# Designing a minibinder against a bacterial EVE domain

An arginine on a loop of the target, with its long side chain and positive tip, marks one end of the binding site. The site also takes in a short helical stretch and a second loop bearing a glutamate. The target is a bacterial EVE domain-containing protein, possibly one domain of a larger chain, and the binder is an 86-residue minibinder that meets it through its second helix.

Target sequence: MAGHWIFKTDPAQYSFQNLLHDRKITWKQVHNTLALKELRNIKLGDIIIIYHDGDEQQLVGTAEAVSNPYQNPDSEDPRFLVVDIKAIKKLTKAVPLWEIKSNSMLKDIDLVNIPELNVDSIDFEMWEEIMVLAKERVK

Starting binder sequence: NPDEGLTEEEKEIRRAVRKEMEKFAEEVEKYIAGYPRHVRIRILIYVEDAKGDLDWVPPSKAFKAFEKKKKELEKIAERIIEEYEQ

A model of the two together, with the target as the first chain:
Amino acid sequence: MAGHWIFKTDPAQYSFQNLLHDRKITWKQVHNTLALKELRNIKLGDIIIIYHDGDEQQLVGTAEAVSNPYQNPDSEDPRFLVVDIKAIKKLTKAVPLWEIKSNSMLKDIDLVNIPELNVDSIDFEMWEEIMVLAKERVK
Amino acid sequence: NPDEGLTEEEKEIRRAVRKEMEKFAEEVEKYIAGYPRHVRIRILIYVEDAKGDLDWVPPSKAFKAFEKKKKELEKIAERIIEEYEQ
């Protein structure tokens, strides 16, 4: 079964709309050691939900991993891993932070509660709940 | 590999710095044990980053870098705890 992830980005720097336009990018925003340990577990075909941080604070779209994680070729520091992702779609309804925090299944997601964390794994049940809130089909 | 190309003496310095950093990390964990999980993880992210950074500092500068990181981490922990307690 594909893994499910949340990636956090500042939309003033790189938004889901940018990802839709670009279609596919190498996701290079992950720099802290704990987030890199999470990223290392991503597999080709895993599903990613994009979270807009900053003033927006909402889940906005989905993407798919189109590579396994690999060393950032543009960095001299070999600790930095990247993953290639492609846009899937904008969520029918964005899921704001207040709605996540109101949901007993989702309120304890680490990425939502820990400002410094920008990659997080979620289980299938959490993913299904997010899709329901976003008015998306779960399949 | 952070140790690639180092002499044996340089590797000993790197190991000694890792040991001191691990001791400090354990003291931080004890200090913050009474705080909620999200507060602890916020602090520990910076501790883990410092461990990684120290492995890429030249061994001749590694102990000085460790002392600087230690002071920075203490300030970061204080700030995060203060934010939580407000």

The structures and binding effects described here are plausible, but all are computed rather than measured. Every replacement is made in the binder, on the best design so far, called the baseline.

1. What is the likely effect of E to Q at position 48? Likely no real change in binding. Glutamate and glutamine both rest against target T33 from this spot on helix 2, so the negative charge seems dispensable in this setting. The starting design remains the baseline.

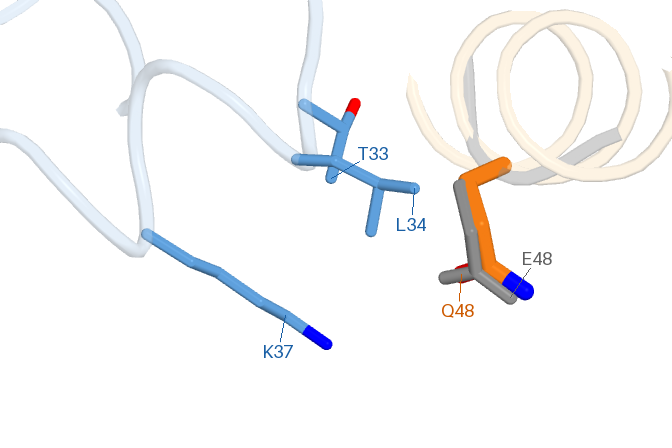
E to Q at position 48 is shown near target T33, L34 and K37, with the old side chain gray, the new one orange and target residues blue. Throughout, dashed lines are the polar contacts of just the one model drawn; the text counts only contacts that most of the models share.

2. Can the design with G to S at position 52 out-bind the baseline? Yes, and by a wide predicted margin. Glycine only grazes target R79, whereas serine hydrogen-bonds to it through both backbone and side chain. A small hydroxyl group suits the arginine's hydrogen-bond donors, which probably explains the gain. Further along helix 2, binder H38 also settles against target N113. This design becomes the baseline.

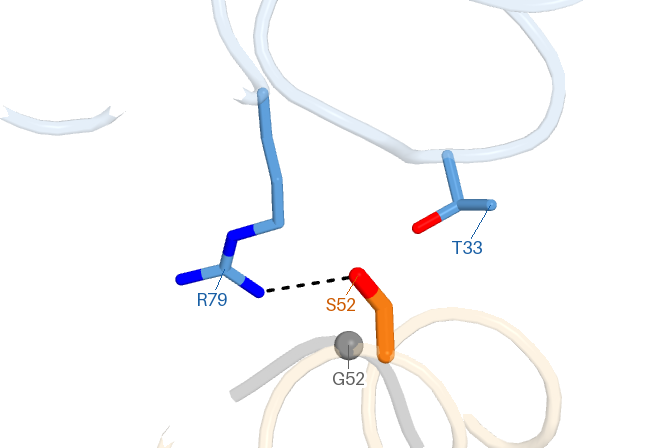
G to S at position 52 is shown with target T33 and R79.

3. How does R to N at position 42 affect recognition of the target? Recognition is predicted to suffer. The arginine lies against target P115 and E116 and forms a salt bridge with E116. Asparagine, shorter and neutral, only brushes that loop, so the loss probably reflects both reach and charge. R42 stays.

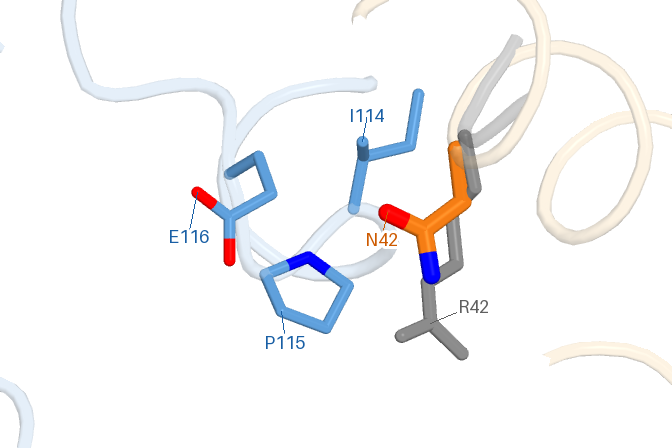
R to N at position 42 is shown with target I114, P115 and E116.

4. Does R to E at position 37 make a better or a worse binder? A worse one, in the prediction. Binder R37 forms a salt bridge with target D110, while glutamate, carrying the same charge as D110, finds no lasting partner. Binder H38 also loses its contact with target N113. The baseline keeps its arginine.

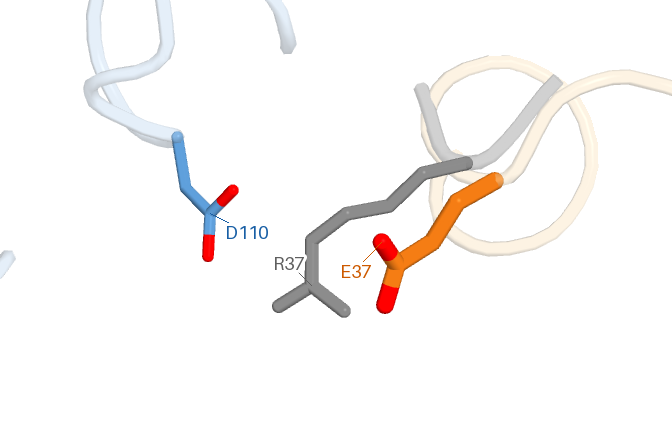
R to E at position 37 is shown with target D110.

5. What is the likely effect of I to R at position 45? Likely a large loss in binding. The isoleucine sits mid-interface against target N32, L34 and E116. With arginine, the binder cannot be placed reliably, so the new contacts are unknown. Presumably a long, charged side chain fits this partly hydrophobic spot poorly, even with E116 nearby. The replacement is dropped.

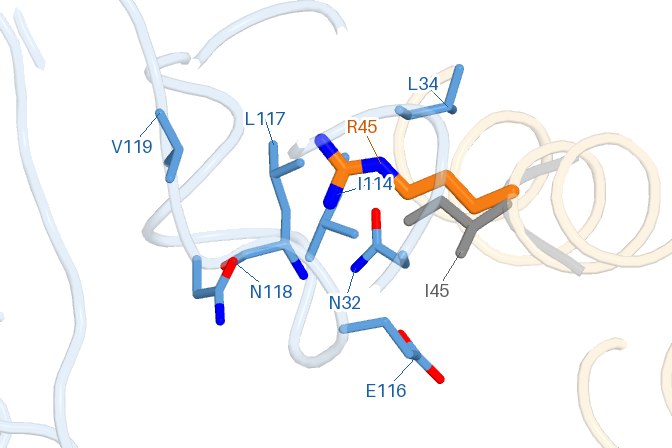
I to R at position 45 is laid onto the earlier design's pose, among target residues including N32, L34, E116 and L117.

6. Can a design combining R to L at position 37 with E to N at position 48 out-bind the baseline? No, it is predicted to fall far short. Leucine cannot form the salt bridge to target D110, and binder H38 again leaves target N113. At position 48, glutamate lies against target T33 and L34, while the shorter asparagine only skims T33. Either change could contribute, and neither is kept.

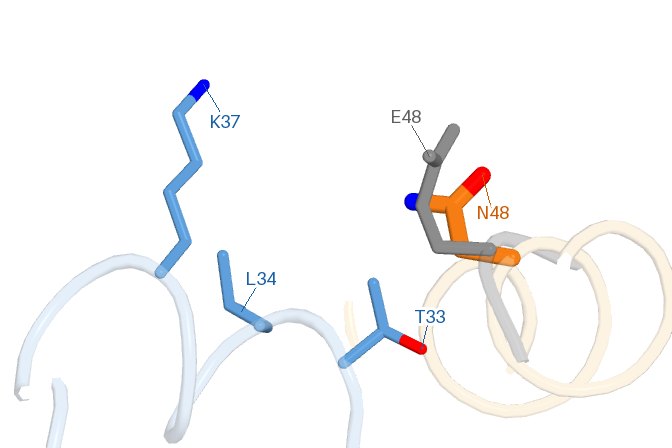
E to N at position 48 is shown with target T33, L34 and K37.

7. How does I to V at position 45 affect recognition? Predicted recognition improves. Valine keeps the contacts with target N32, L34 and E116 and adds L117. It is still branched and hydrophobic but one carbon smaller, which may let the helix seat more snugly. This design becomes the baseline, carrying S52 and V45.

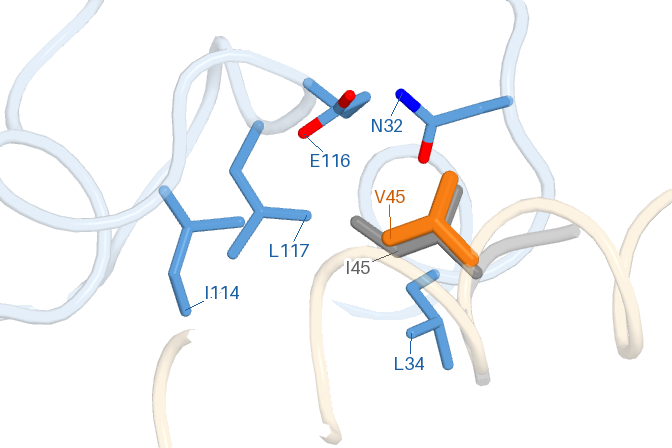
I to V at position 45 is shown with target N32, L34, I114, E116 and L117.

8. Do I to E at position 41 and S to A at position 52 together make a better or a worse binder? A much worse one, as modelled. In the baseline, binder I41 rests on target I114 and binder S52 hydrogen-bonds to target R79. The new design has no dependable pose. A charge beside a hydrophobic residue and a missing hydroxyl are both plausible causes, but their effects cannot be separated. Both replacements are discarded.

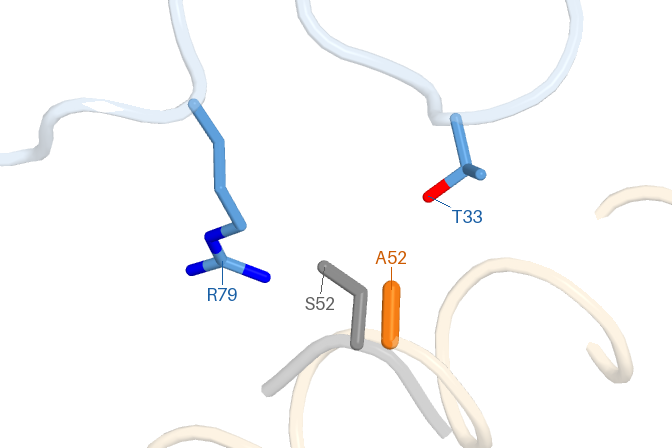
S to A at position 52 is shown with target T33 and R79.

9. What is the likely effect of I to Y at position 41? Likely a loss in binding. Tyrosine touches target I114 just as isoleucine does, so the contacts alone do not explain it. The bulky, flat ring may fit less well than a branched aliphatic side chain. I41 stays.

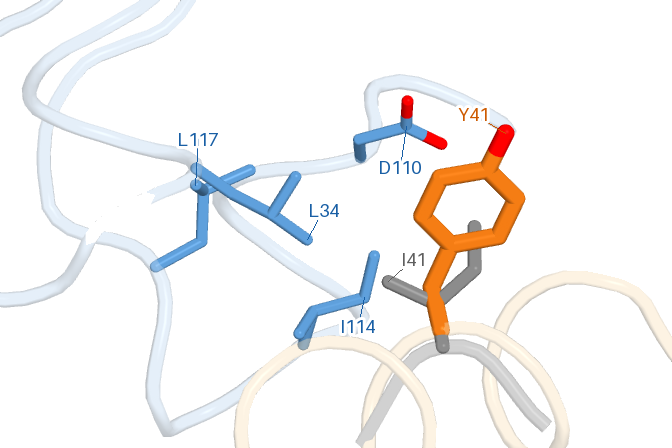
I to Y at position 41 is shown with target L34, D110, I114 and L117.

10. Can a design with H to Y at position 38 and E to R at position 48 out-bind the baseline? No, its predicted binding is far weaker. Histidine sits against target N113, whereas tyrosine makes only glancing contact with N113 and I114. Arginine keeps the glutamate's contacts with target T33 and L34 but brings a positive charge close to target K37. Repulsion and looser packing may both matter, and the baseline stands.

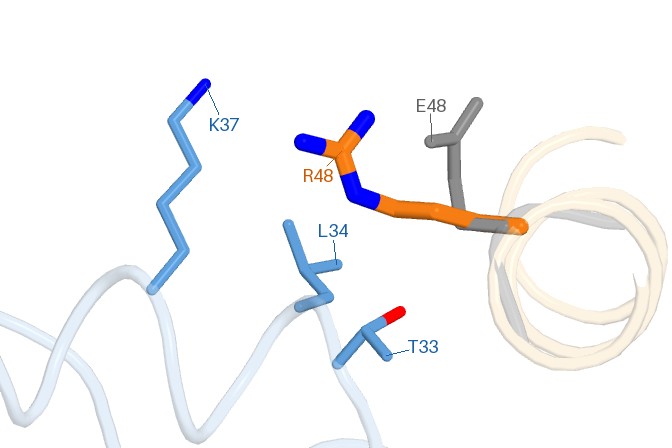
E to R at position 48 is shown with target T33, L34 and K37.

11. How does R to F at position 42 affect recognition? It is expected to suffer. Phenylalanine covers target I114, P115 and E116, as arginine does in this baseline, but cannot form the salt bridge to E116. Together with the asparagine result, this suggests that packing alone is not enough and the charge matters. R42 is retained.

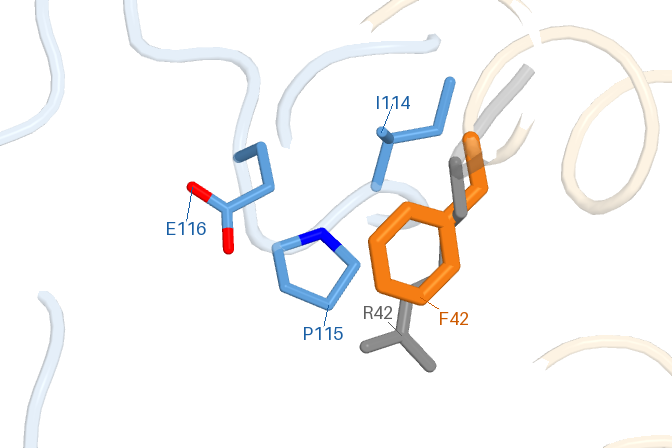
R to F at position 42 is shown with target I114, P115 and E116.

12. Do E to Q at position 48 and W to F at position 56 make a better or a worse binder? The prediction is a worse binder. The partners are unchanged: target T33 and L34 for position 48, and target P78 and R79 for position 56. Glutamine alone makes little difference in design 1, so the smaller ring is the likelier cause, though that comparison uses an earlier baseline. Neither replacement goes forward.

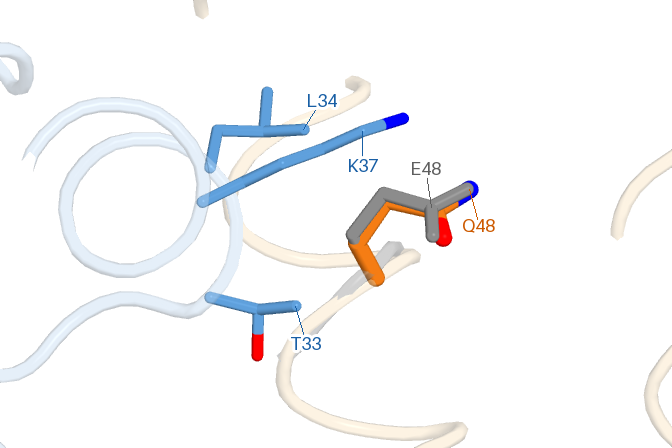
E to Q at position 48 is shown with target T33, L34 and K37.

13. What is the likely effect of S to M at position 52? Likely a large loss in binding. Methionine presses against target R79 and F80 but gives up the serine's hydrogen bonds. Its neighbours rearrange too: binder D55 takes over the salt bridge to R79 from D53, and binder W56 leaves target P78 and R79 for E76 and D77. The larger side chain seems to disturb this whole end of the interface. S52 stays.

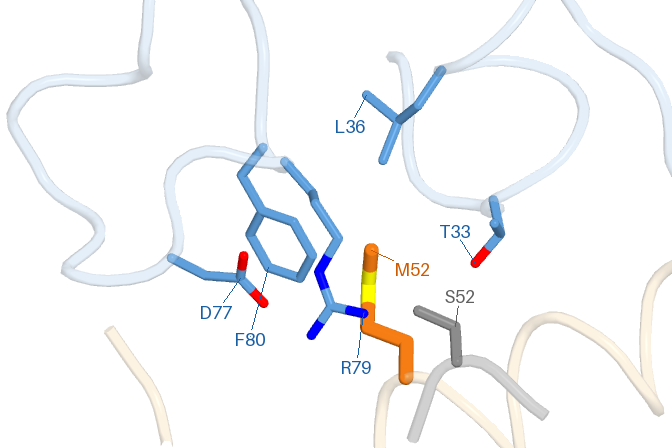
S to M at position 52 is shown with target T33, L36, D77, R79 and F80.

14. Can the design with I to N at position 80 out-bind the baseline? No, it falls short in the prediction. This helix 3 isoleucine has only a faint contact with target E116, and asparagine has no consistent one. So small a difference hardly explains the result, and a polar residue here may instead unsettle the binder's own packing. I80 is kept.

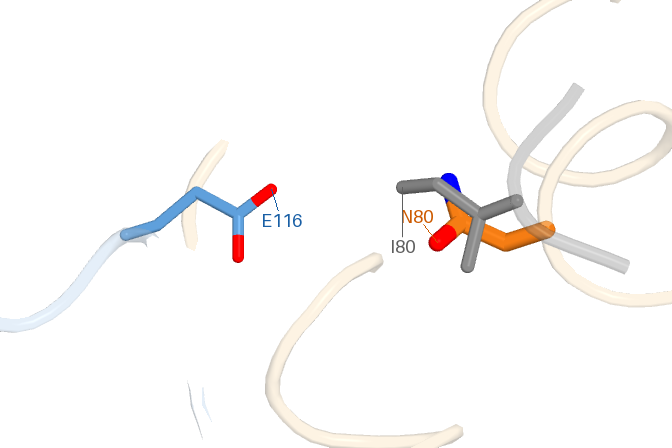
I to N at position 80 is shown with target E116.

15. How does D to N at position 49 affect recognition? Predicted recognition suffers greatly. Both residues lie against target N32 and hydrogen-bond to the backbone and side chain of target T33, so the contacts give no explanation. A charged carboxylate may simply accept those hydrogen bonds more strongly than a neutral amide. The baseline keeps D49.

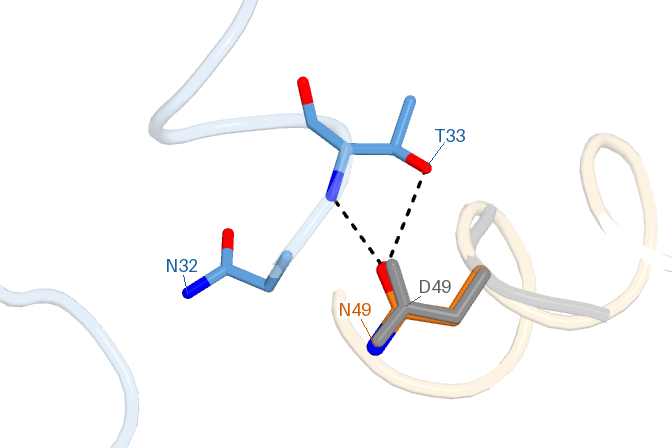
D to N at position 49 is shown with target N32 and T33.

16. Do I to V at position 32 and A to V at position 77 make a better or a worse binder? A better one, as computed. These positions lie on helices 1 and 3, and neither holds a steady contact with the target before or after. Binder L44, however, now rests against target L34. A shift in the binder's internal packing may be responsible, though neither replacement can be credited alone. Both are carried forward.

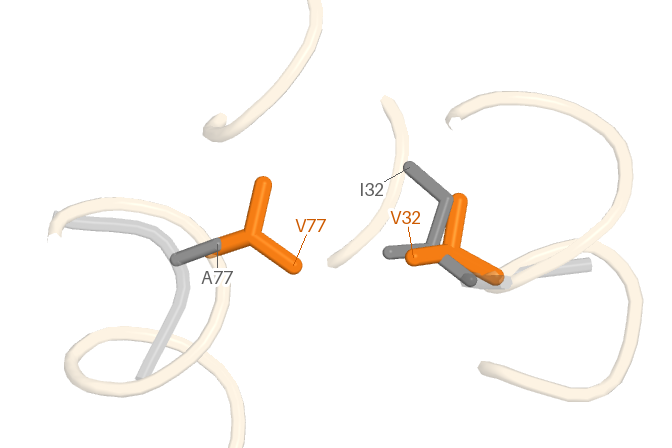
I to V at position 32 and A to V at position 77 are shown, with no target residue close enough to be drawn.

Design 16 is the best overall, carrying V32, V45, S52 and V77. It is predicted to bind far better than the starting design, and its interface is modelled with confidence.

Final binder sequence: NPDEGLTEEEKEIRRAVRKEMEKFAEEVEKYVAGYPRHVRIRILVYVEDAKSDLDWVPPSKAFKAFEKKKKELEKIVERIIEEYEQ

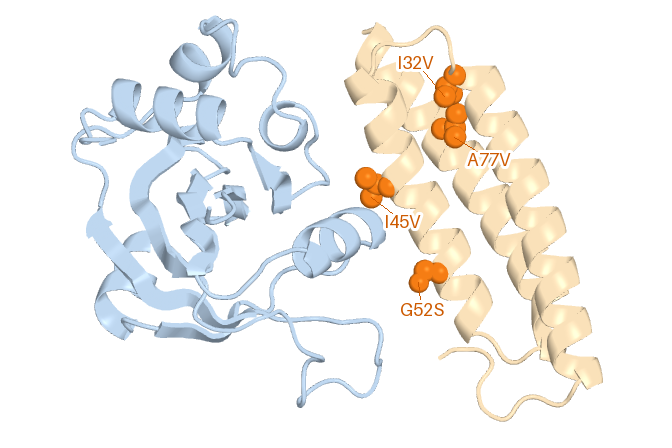
The whole final complex is shown with the target pale blue, the binder pale orange and the side chains that differ from the start as orange spheres.

For this target, the predictions favor a helix with a hydrophobic middle and polar anchors on either side. In the middle, binder I41 meets target I114, L44 meets target L34, and the compact V45 fits against target N32, L34, E116 and L117. On one side, binder R37 and R42 supply positive charges for target D110 and E116, with H38 against target N113 and Y46 hydrogen-bonded to E116. On the other, binder D49 offers a carboxylate to target T33, the small, polar S52 and acidic D53 hold target R79, and the broad ring of W56 covers P78 and R79. Binder E48 pairs with target K37 in the final model, although glutamine is tolerated there in the starting design.

The predictions argue against bulk at binder positions 41, 45 and 52, removing the charges at 37, 42 or 49, and asparagine in place of the hydrophobic I80. Less certainly, because these changes come in pairs, they also disfavor a negative charge at 41, a positive charge at 48 and a smaller ring at 56.